# Mutating a minibinder against a Desulfovibrio SPOR domain-containing protein

The target was a SPOR domain-containing protein from Desulfovibrio.

Target sequence: ASNARNAATPSAAQNQGQAPGATATQEQLYDYVFQAAAFKGEDDANRLRKRLEGRGLRTRLQKSGKVQLVMINLRGTERDADNLREELKRMKLGAPIQTSKKAVPGKSRKTAR

Starting binder sequence: QVKKVTLVAQEGGIYIFEDEDGNDLDLSKIGKEISEKEVERILDSGEENYFIFKDKKNKKYYYMEIPDSELKGKNFEEMIDYIAEKLAKLLN

Computed backbone of the complex, before any changes:
Amino acid sequence: ASNARNAATPSAAQNQGQAPGATATQEQLYDYVFQAAAFKGEDDANRLRKRLEGRGLRTRLQKSGKVQLVMINLRGTERDADNLREELKRMKLGAPIQTSKKAVPGKSRKTAR
Amino acid sequence: QVKKVTLVAQEGGIYIFEDEDGNDLDLSKIGKEISEKEVERILDSGEENYFIFKDKKNKKYYYMEIPDSELKGKNFEEMIDYIAEKLAKLLN
Repeated sequence: ASNARNAATPSAAQNQGQAPGATATQEQLYDYVFQAAAFKGEDDANRLRKRLEGRGLRTRLQKSGKVQLVMINLRGTERDADNLREELKRMKLGAPIQTSKKAVPGKSRKTAR
Repeated sequence: QVKKVTLVAQEGGIYIFEDEDGNDLDLSKIGKEISEKEVERILDSGEENYFIFKDKKNKKYYYMEIPDSELKGKNFEEMIDYIAEKLAKLLN
């Protein structure tokens, strides 16, 4: 669950100084929600969503006022989230806005190195 | 003359607004034009005080600094409304 430090704005107050355990062989799993884009038109939003789903990403639209938000749902480690950010950059979509990061209790993934 | 602006698109920290009639905005009035390389540097730096706007027609970029204190507690829709109000004020 996000806390007060994860307000809806894309803010640096989100715990970005977290880099301890970068070499750990067992990593905490999280449920991430990213906002990849916002569009006034649903057609543009759906076009992006289909492109993302063609890359294997789980997406949905979320209406927020007068715009459609293209959301990505990811269950994974912090490394998986970094890989997603890199993939979006390669697609020229820029960095997404992380709107949620919730630890998955009692679950970890042993990563291949 | 510009009374309202609306968000058309936001992708990866870059924002596109237009006036209520769908016309381009004169973004030179809101801040300093920046190069595409400088856009990448700002976005990579993670500085969240800077908002980058793109001219829909000629692909030029501009930025505006909005301190976190002005945005604290706002959700995305509220933040967009706040930014739109600041833009409209600067454009007139």

However plausible they look, the structures and binding effects described here were predicted, not measured.

## p.Ala9Val and p.Gln10Phe

The first design, p.Ala9Val with p.Gln10Phe, was a poorer predicted binder than the start. In the binder's first strand, Ala9 had rested against target Phe39, and Gln10 had paired its backbone with target Ala38. The mutant could not be placed reliably, so neither mutation could be singled out.

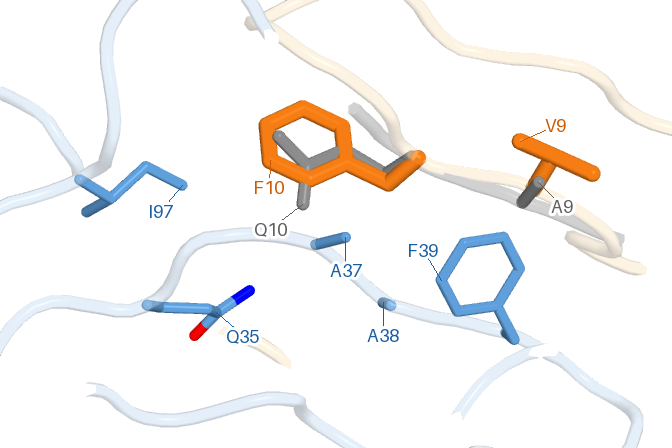
The p.Ala9Val and p.Gln10Phe variant laid onto the earlier pose, with old side chains gray, new ones orange, and target Gln35, Ala37, Ala38, Phe39 and Ile97 blue. These views use one predicted model apiece and draw its polar contacts as dashes; the text counts only contacts that most of the models share.

## p.Gly12Met

Introducing p.Gly12Met gave a far poorer predicted binder than the start. The binder's loop glycine had shared a backbone hydrogen bond with target Leu93, and with methionine no convincing complex emerged. In this background, the loop may have depended on glycine's conformational freedom.

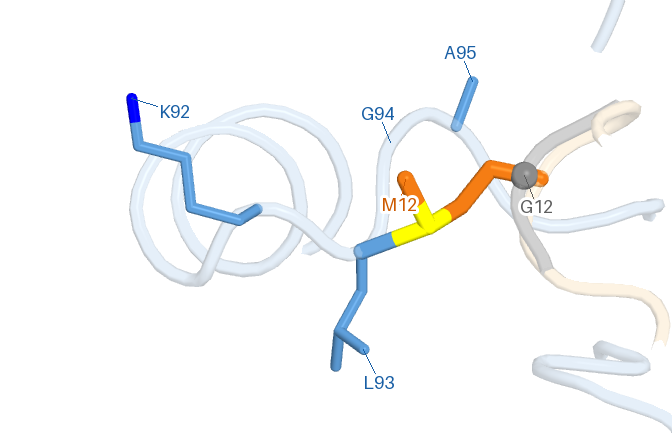
The p.Gly12Met site beside target Lys92, Leu93, Gly94 and Ala95.

## p.Ala9Lys and p.Val39Ala

Together, p.Ala9Lys and p.Val39Ala made a better predicted binder, which became the running best. Like the alanine before it, Lys9 lay against target Phe39, a contact that suits lysine's long aliphatic stem. Binder position 39, in the first helix, had no persistent contact before or after. The pose shifted, binder Glu11 left target Phe39, and binder Lys4 approached the like-charged target Lys66. None of this obviously explained the gain.

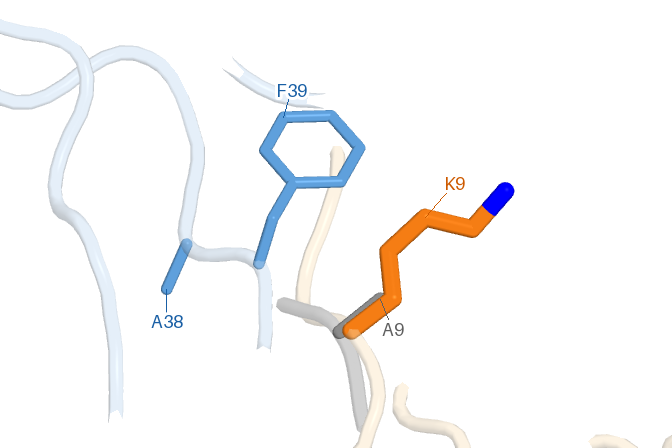
The p.Ala9Lys site with target Ala38 and Phe39.

## p.Lys4Met and p.Lys9Leu

The design with p.Lys4Met and p.Lys9Leu was a much poorer predicted binder than the running best. It removed the loop charge near target Lys66 and replaced the strand lysine on target Phe39. Both changes looked chemically reasonable, but there was no dependable model to explain the loss.

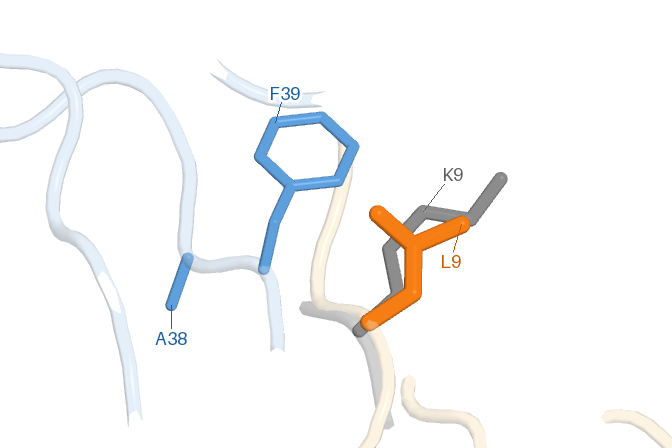
The p.Lys9Leu variant laid onto the earlier pose, with target Ala38 and Phe39.

## p.Phe76Arg and p.Glu77Leu

Combining p.Phe76Arg and p.Glu77Leu produced a far poorer predicted binder. In the binder's second helix, Phe76 had nestled against target Gln35, Ala38, Leu69 and Ile97, while Glu77 grazed target Ser64 and Gly65. The mutant's placement was uncertain, but a charge probably suited the largely nonpolar patch under Phe76 badly.

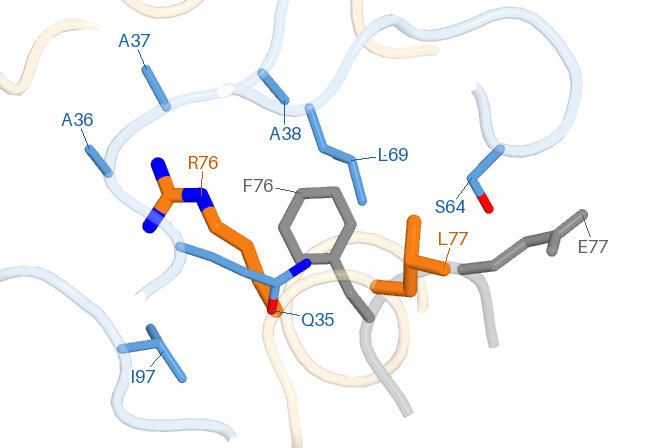
The p.Phe76Arg and p.Glu77Leu sites with target Gln35, Ala38, Ser64, Leu69 and Ile97.

## p.Gly13Ser

On its own, p.Gly13Ser yielded a better predicted binder and was carried forward. Neither residue at this loop position touched the target consistently. However, binder Gln10 gained hydrogen bonds to target Gln35 and the backbone of target Ala38, while binder Glu11 came off target Ala37. Serine may have helped indirectly by restricting the loop.

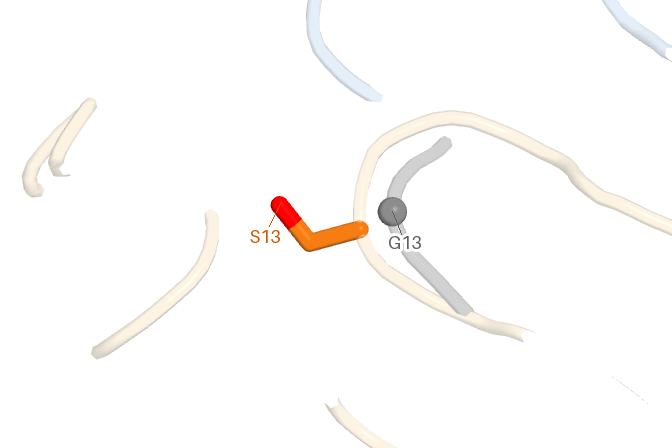
The p.Gly13Ser site, with no target residue close enough to draw.

## p.Leu7Phe and p.Gly12Met

With p.Leu7Phe and p.Gly12Met, the design was a better predicted binder and became the running best. Binder strand residue 7 exchanged target Val67 for Ala38. Binder residue 12 switched its backbone hydrogen bond from target Leu93 to Ala36, and the methionine settled among target Ala36, Leu88, Lys92, Ala95 and Pro96, mostly nonpolar company.

In the shifted pose, binder Gln10 gained packing against target Ala37, Ala38 and Ile97. Binder Val8 and Glu18 lost their backbone hydrogen bond and salt bridge, respectively, to target Lys40, and binder Phe76 left target Ile97. Since p.Gly12Met had earlier been harmful, its effect apparently depended on Phe7 or the intervening mutations.

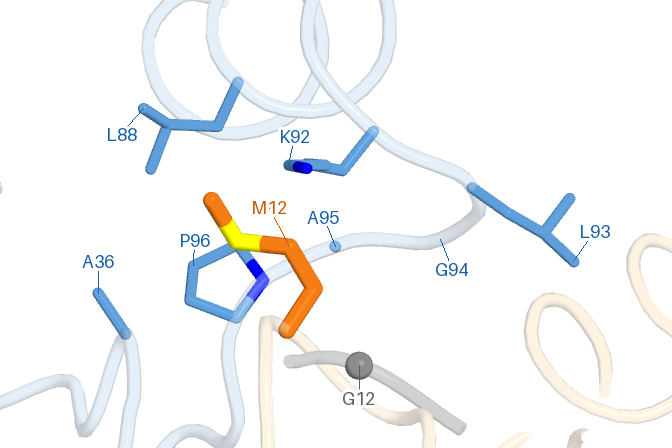
The p.Gly12Met site among target Ala36, Leu88 and Lys92 through Pro96.

## p.Glu36Met and p.Glu77Ser

The pair p.Glu36Met and p.Glu77Ser gave a comparable predicted binder and was not kept. Binder helix residue 36 lost its contact with target Leu93. Ser77 retained the backbone hydrogen bond and packing with target Ser64, but gave up glutamate's contact with target Gly65 and hydrogen bond to the target Lys66 backbone. Either these losses cost little or the mutations offset each other.

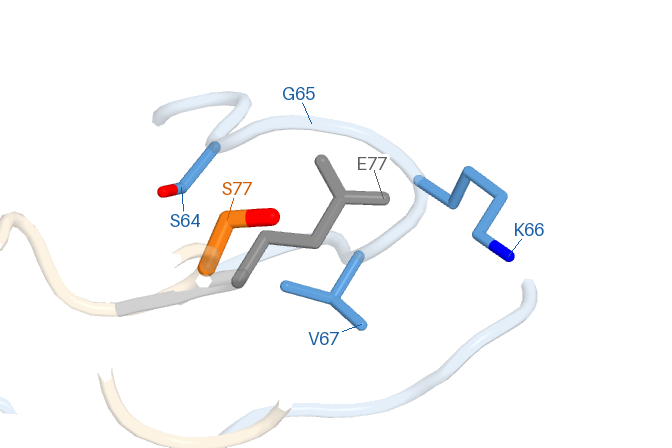
The p.Glu77Ser site beside target Ser64 through Val67.

## p.Tyr15Met and p.Glu77Thr

Pairing p.Tyr15Met with p.Glu77Thr made a much poorer predicted binder. Binder strand residue 15 lost a glancing contact with target Ile97, and Thr77 hydrogen-bonded to target Ser64 without reaching Gly65 or Lys66. The pose moved, bringing binder Asp44 against target Lys89. Either mutation could have been responsible.

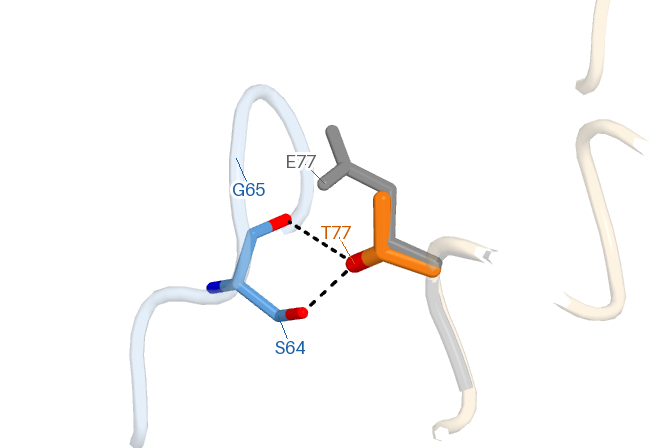
The p.Glu77Thr site with target Ser64 and Gly65, the old binder laid onto the new pose.

## p.Gly31Ala

The single mutation p.Gly31Ala resulted in a poorer predicted binder. The pose changed, but this binder loop position had no lasting target contact in either design, so contacts did not explain the result.

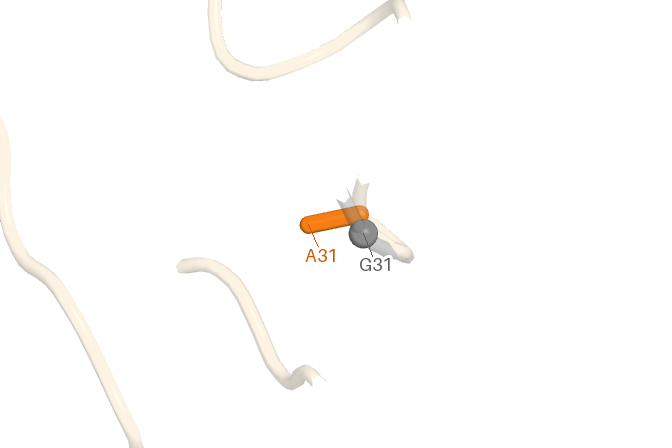
The p.Gly31Ala site, the old binder laid onto the new pose, with no target residue near enough to draw.

## p.Glu11Ala and p.Ile14Phe

The design carrying p.Glu11Ala and p.Ile14Phe was a far poorer predicted binder. Binder Glu11 had by now leaned on target Phe39 and formed a salt bridge with target Lys92, whereas alanine only brushed target Ala36 and Ala37. In the binder's second strand, Phe14 lost isoleucine's contact with target Leu93, and binder Met12 also left target Leu88. Together, these losses probably left this surface too thinly covered.

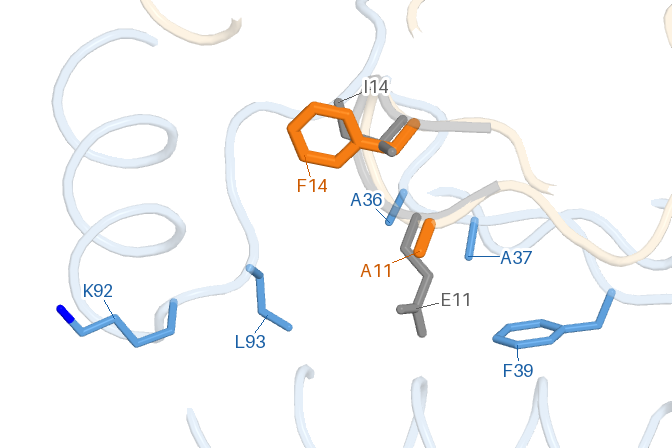
The p.Glu11Ala and p.Ile14Phe sites with target Ala36, Ala37, Phe39, Lys92 and Leu93.

## p.Glu77Ala

By itself, p.Glu77Ala gave a much poorer predicted binder. In an altered pose, alanine still held target Ser64 but lost the packing on target Gly65 and the hydrogen bond to the target Lys66 backbone. Serine had lost the same contacts without net penalty, so they were not the whole story. A polar side chain may have mattered here, or p.Glu36Met may have compensated.

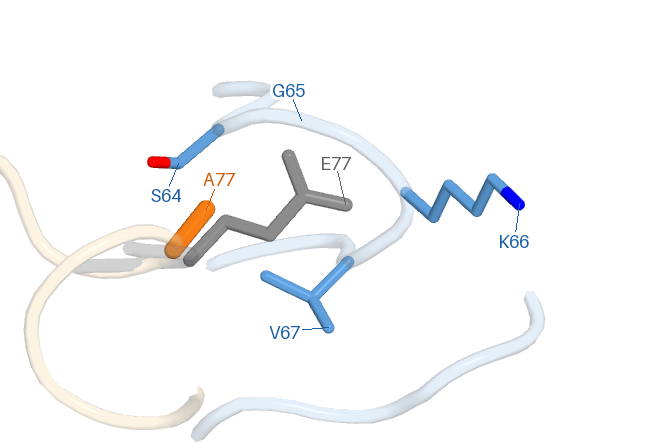
The p.Glu77Ala site beside target Ser64 through Val67.

## p.Glu40Phe and p.Phe76Ile

Adding p.Glu40Phe and p.Phe76Ile left a far poorer predicted binder. Binder helix residue 40 traded a faint contact with target Leu93 for packing on target Gly94. Ile76 kept target Gln35 and Leu69 but lost Ala38 and Val67, suggesting that the smaller, branched side chain could not span the patch as the ring had.

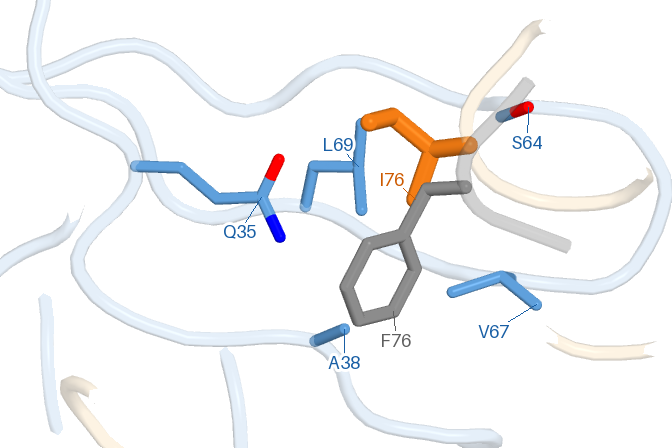
The p.Phe76Ile site with target Gln35, Ala38, Ser64, Val67 and Leu69.

## p.Gln10Asn and p.Met12Ile

With p.Gln10Asn and p.Met12Ile came a much poorer predicted binder, for which no trustworthy pose was found. Binder Gln10 had hydrogen-bonded to target Gln35 and Ala38, and binder Met12 had paired its backbone with target Ala36. Asparagine may have been too short, or beta-branched isoleucine may have strained the loop.

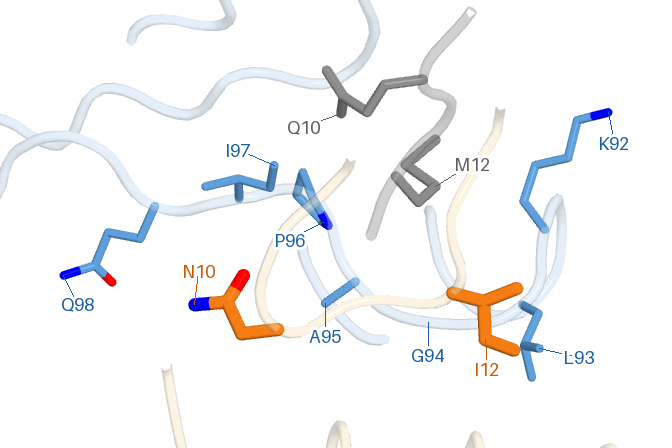
The p.Gln10Asn and p.Met12Ile variant laid onto the earlier pose, with target Lys92 through Gln98.

## p.Met12Lys and p.Ile14Leu

The combination of p.Met12Lys and p.Ile14Leu was a far poorer predicted binder. Lys12 touched only target Leu93 and Gly94, losing the backbone bond to target Ala36, and Leu14 lost target Leu93. As the binder moved, its Phe7 met target Phe39 and its Val8 rejoined target Lys40, but its Gln10 lost packing on target Ala37, Ala38 and Ile97. Lysine's charge was plausibly unwelcome where methionine had sat.

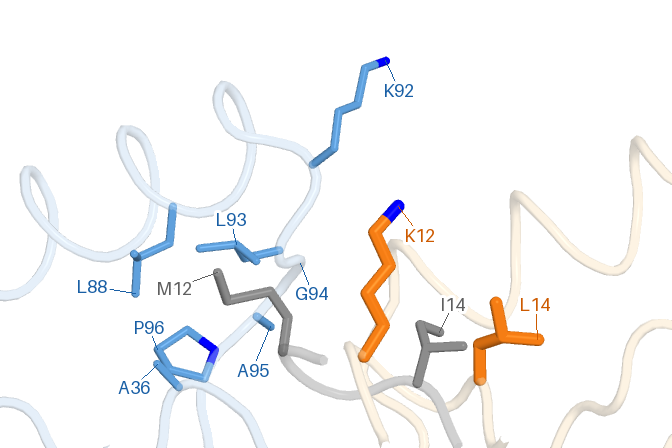
The p.Met12Lys and p.Ile14Leu sites with target Ala36, Leu88 and Lys92 through Pro96.

## p.Val8Ile and p.Ser13Arg

Introducing p.Val8Ile and p.Ser13Arg produced a much poorer predicted binder. Binder residue 8 stayed peripheral, skimming target Ala38 and Phe39 as well as Lys40. Binder Ser13 had by this stage acquired backbone and side-chain hydrogen bonds to the backbone of target Ala95. Arginine lost these and lay against target Ile97, which binder Gln10 no longer reached, probably an unfavorable exchange.

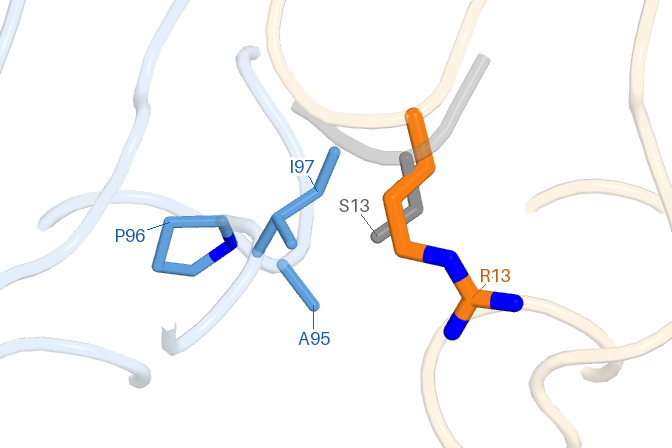
The p.Ser13Arg site with target Ala95, Pro96 and Ile97.

## p.Glu40Leu and p.Phe76Glu

Together, p.Glu40Leu and p.Phe76Glu made a far poorer predicted binder that could not be positioned with confidence. Binder Glu40 had scarcely reached target Leu93, whereas binder Phe76 had covered target Gln35, Ala38, Val67 and Leu69. Losing the ring was the likelier cause, although position 76 was never mutated alone.

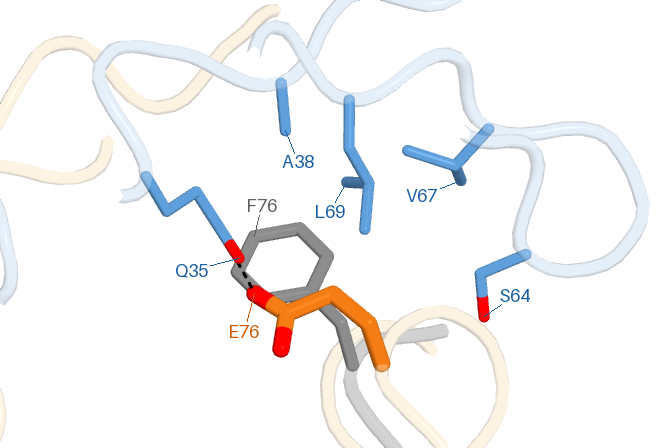
The p.Phe76Glu site with target Gln35, Ala38, Ser64, Val67 and Leu69.

## p.Glu11Met and p.Lys72Arg

The design with p.Glu11Met and p.Lys72Arg was a better predicted binder and took over as the running best. In a shifted pose, binder residue 11 gave up target Phe39 and the salt bridge to target Lys92, and reached Leu48 in a target helix. Binder loop residue 72 made no stable contact either way. The new hydrophobic contact may have helped, but the mutations were not separated.

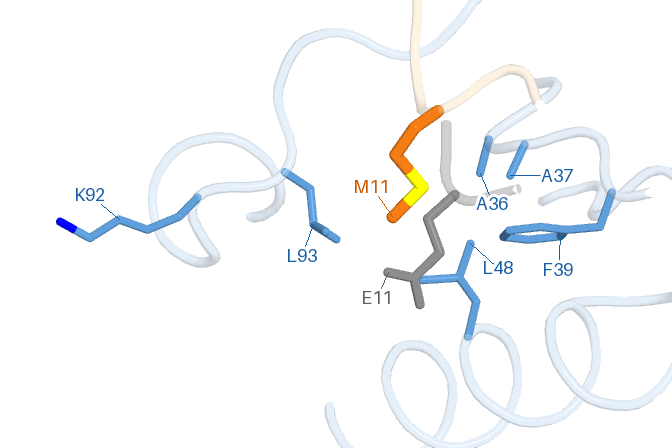
The p.Glu11Met site with target Ala36, Ala37, Phe39, Leu48, Lys92 and Leu93.

## p.Met12Gly

The reversion p.Met12Gly gave a roughly equivalent predicted binder, so Met12 stayed. Glycine lost methionine's packing on target Ala36, Leu88 and Leu93 through Pro96, but kept the backbone bond to target Ala36 and added one to target Leu93. Binder Met11 moved from target Leu48 to Phe39 and Leu93. These adjustments apparently made up for the missing side chain.

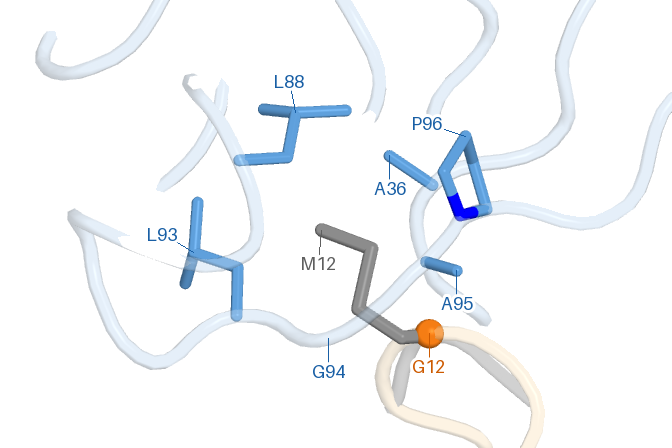
The p.Met12Gly site with target Ala36, Leu88 and Leu93 through Pro96.

## The final design and what the target favored

The overall best design carried p.Leu7Phe, p.Ala9Lys, p.Glu11Met, p.Gly12Met, p.Gly13Ser, p.Val39Ala and p.Lys72Arg. It was a far better predicted binder than the start, with a confidently modelled interface.

Final binder sequence: QVKKVTFVKQMMSIYIFEDEDGNDLDLSKIGKEISEKEAERILDSGEENYFIFKDKKNKKYYYMEIPDSELRGKNFEEMIDYIAEKLAKLLN

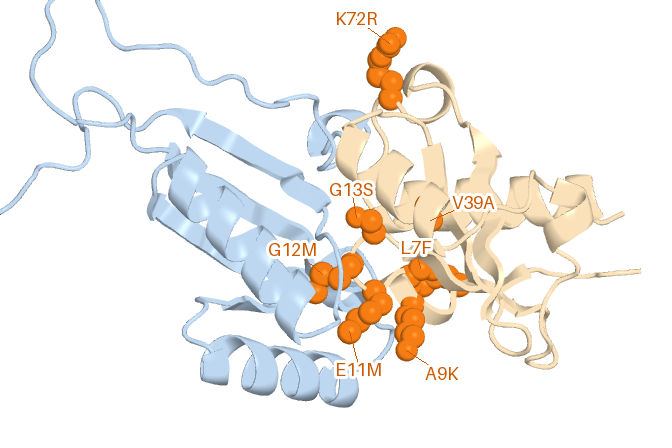
The whole final complex, with the target pale blue, the binder pale orange and side chains that differ from the start as orange spheres.

The predictions favored a binder that held this target in two places. The first involved the binder's first strand and the following loop, where the backbones of residues 10, 12 and 13 paired with target Ala38, Ala36 and Ala95, respectively. The preferred side chains were hydrogen-bonding glutamine at 10 and small, polar serine at 13. Around them, binder Phe7, Lys9 and Met11 offered nonpolar surface to target Ala38, Phe39 and Leu48, though none was tested alone. In the final background, binder position 12 accepted either methionine or glycine.

The second involved the binder's second helix, with an aromatic ring at 76 spanning target Gln35, Ala38, Val67 and Leu69, and glutamate, or possibly serine, at 77 beside target Ser64.

The predictions disfavored alanine at binder positions 31 and 77. With the caution due to paired mutations, they also argued against replacing binder Gln10 or Phe76, and against valine or leucine at 9, alanine at 11, isoleucine or lysine at 12, and arginine at 13.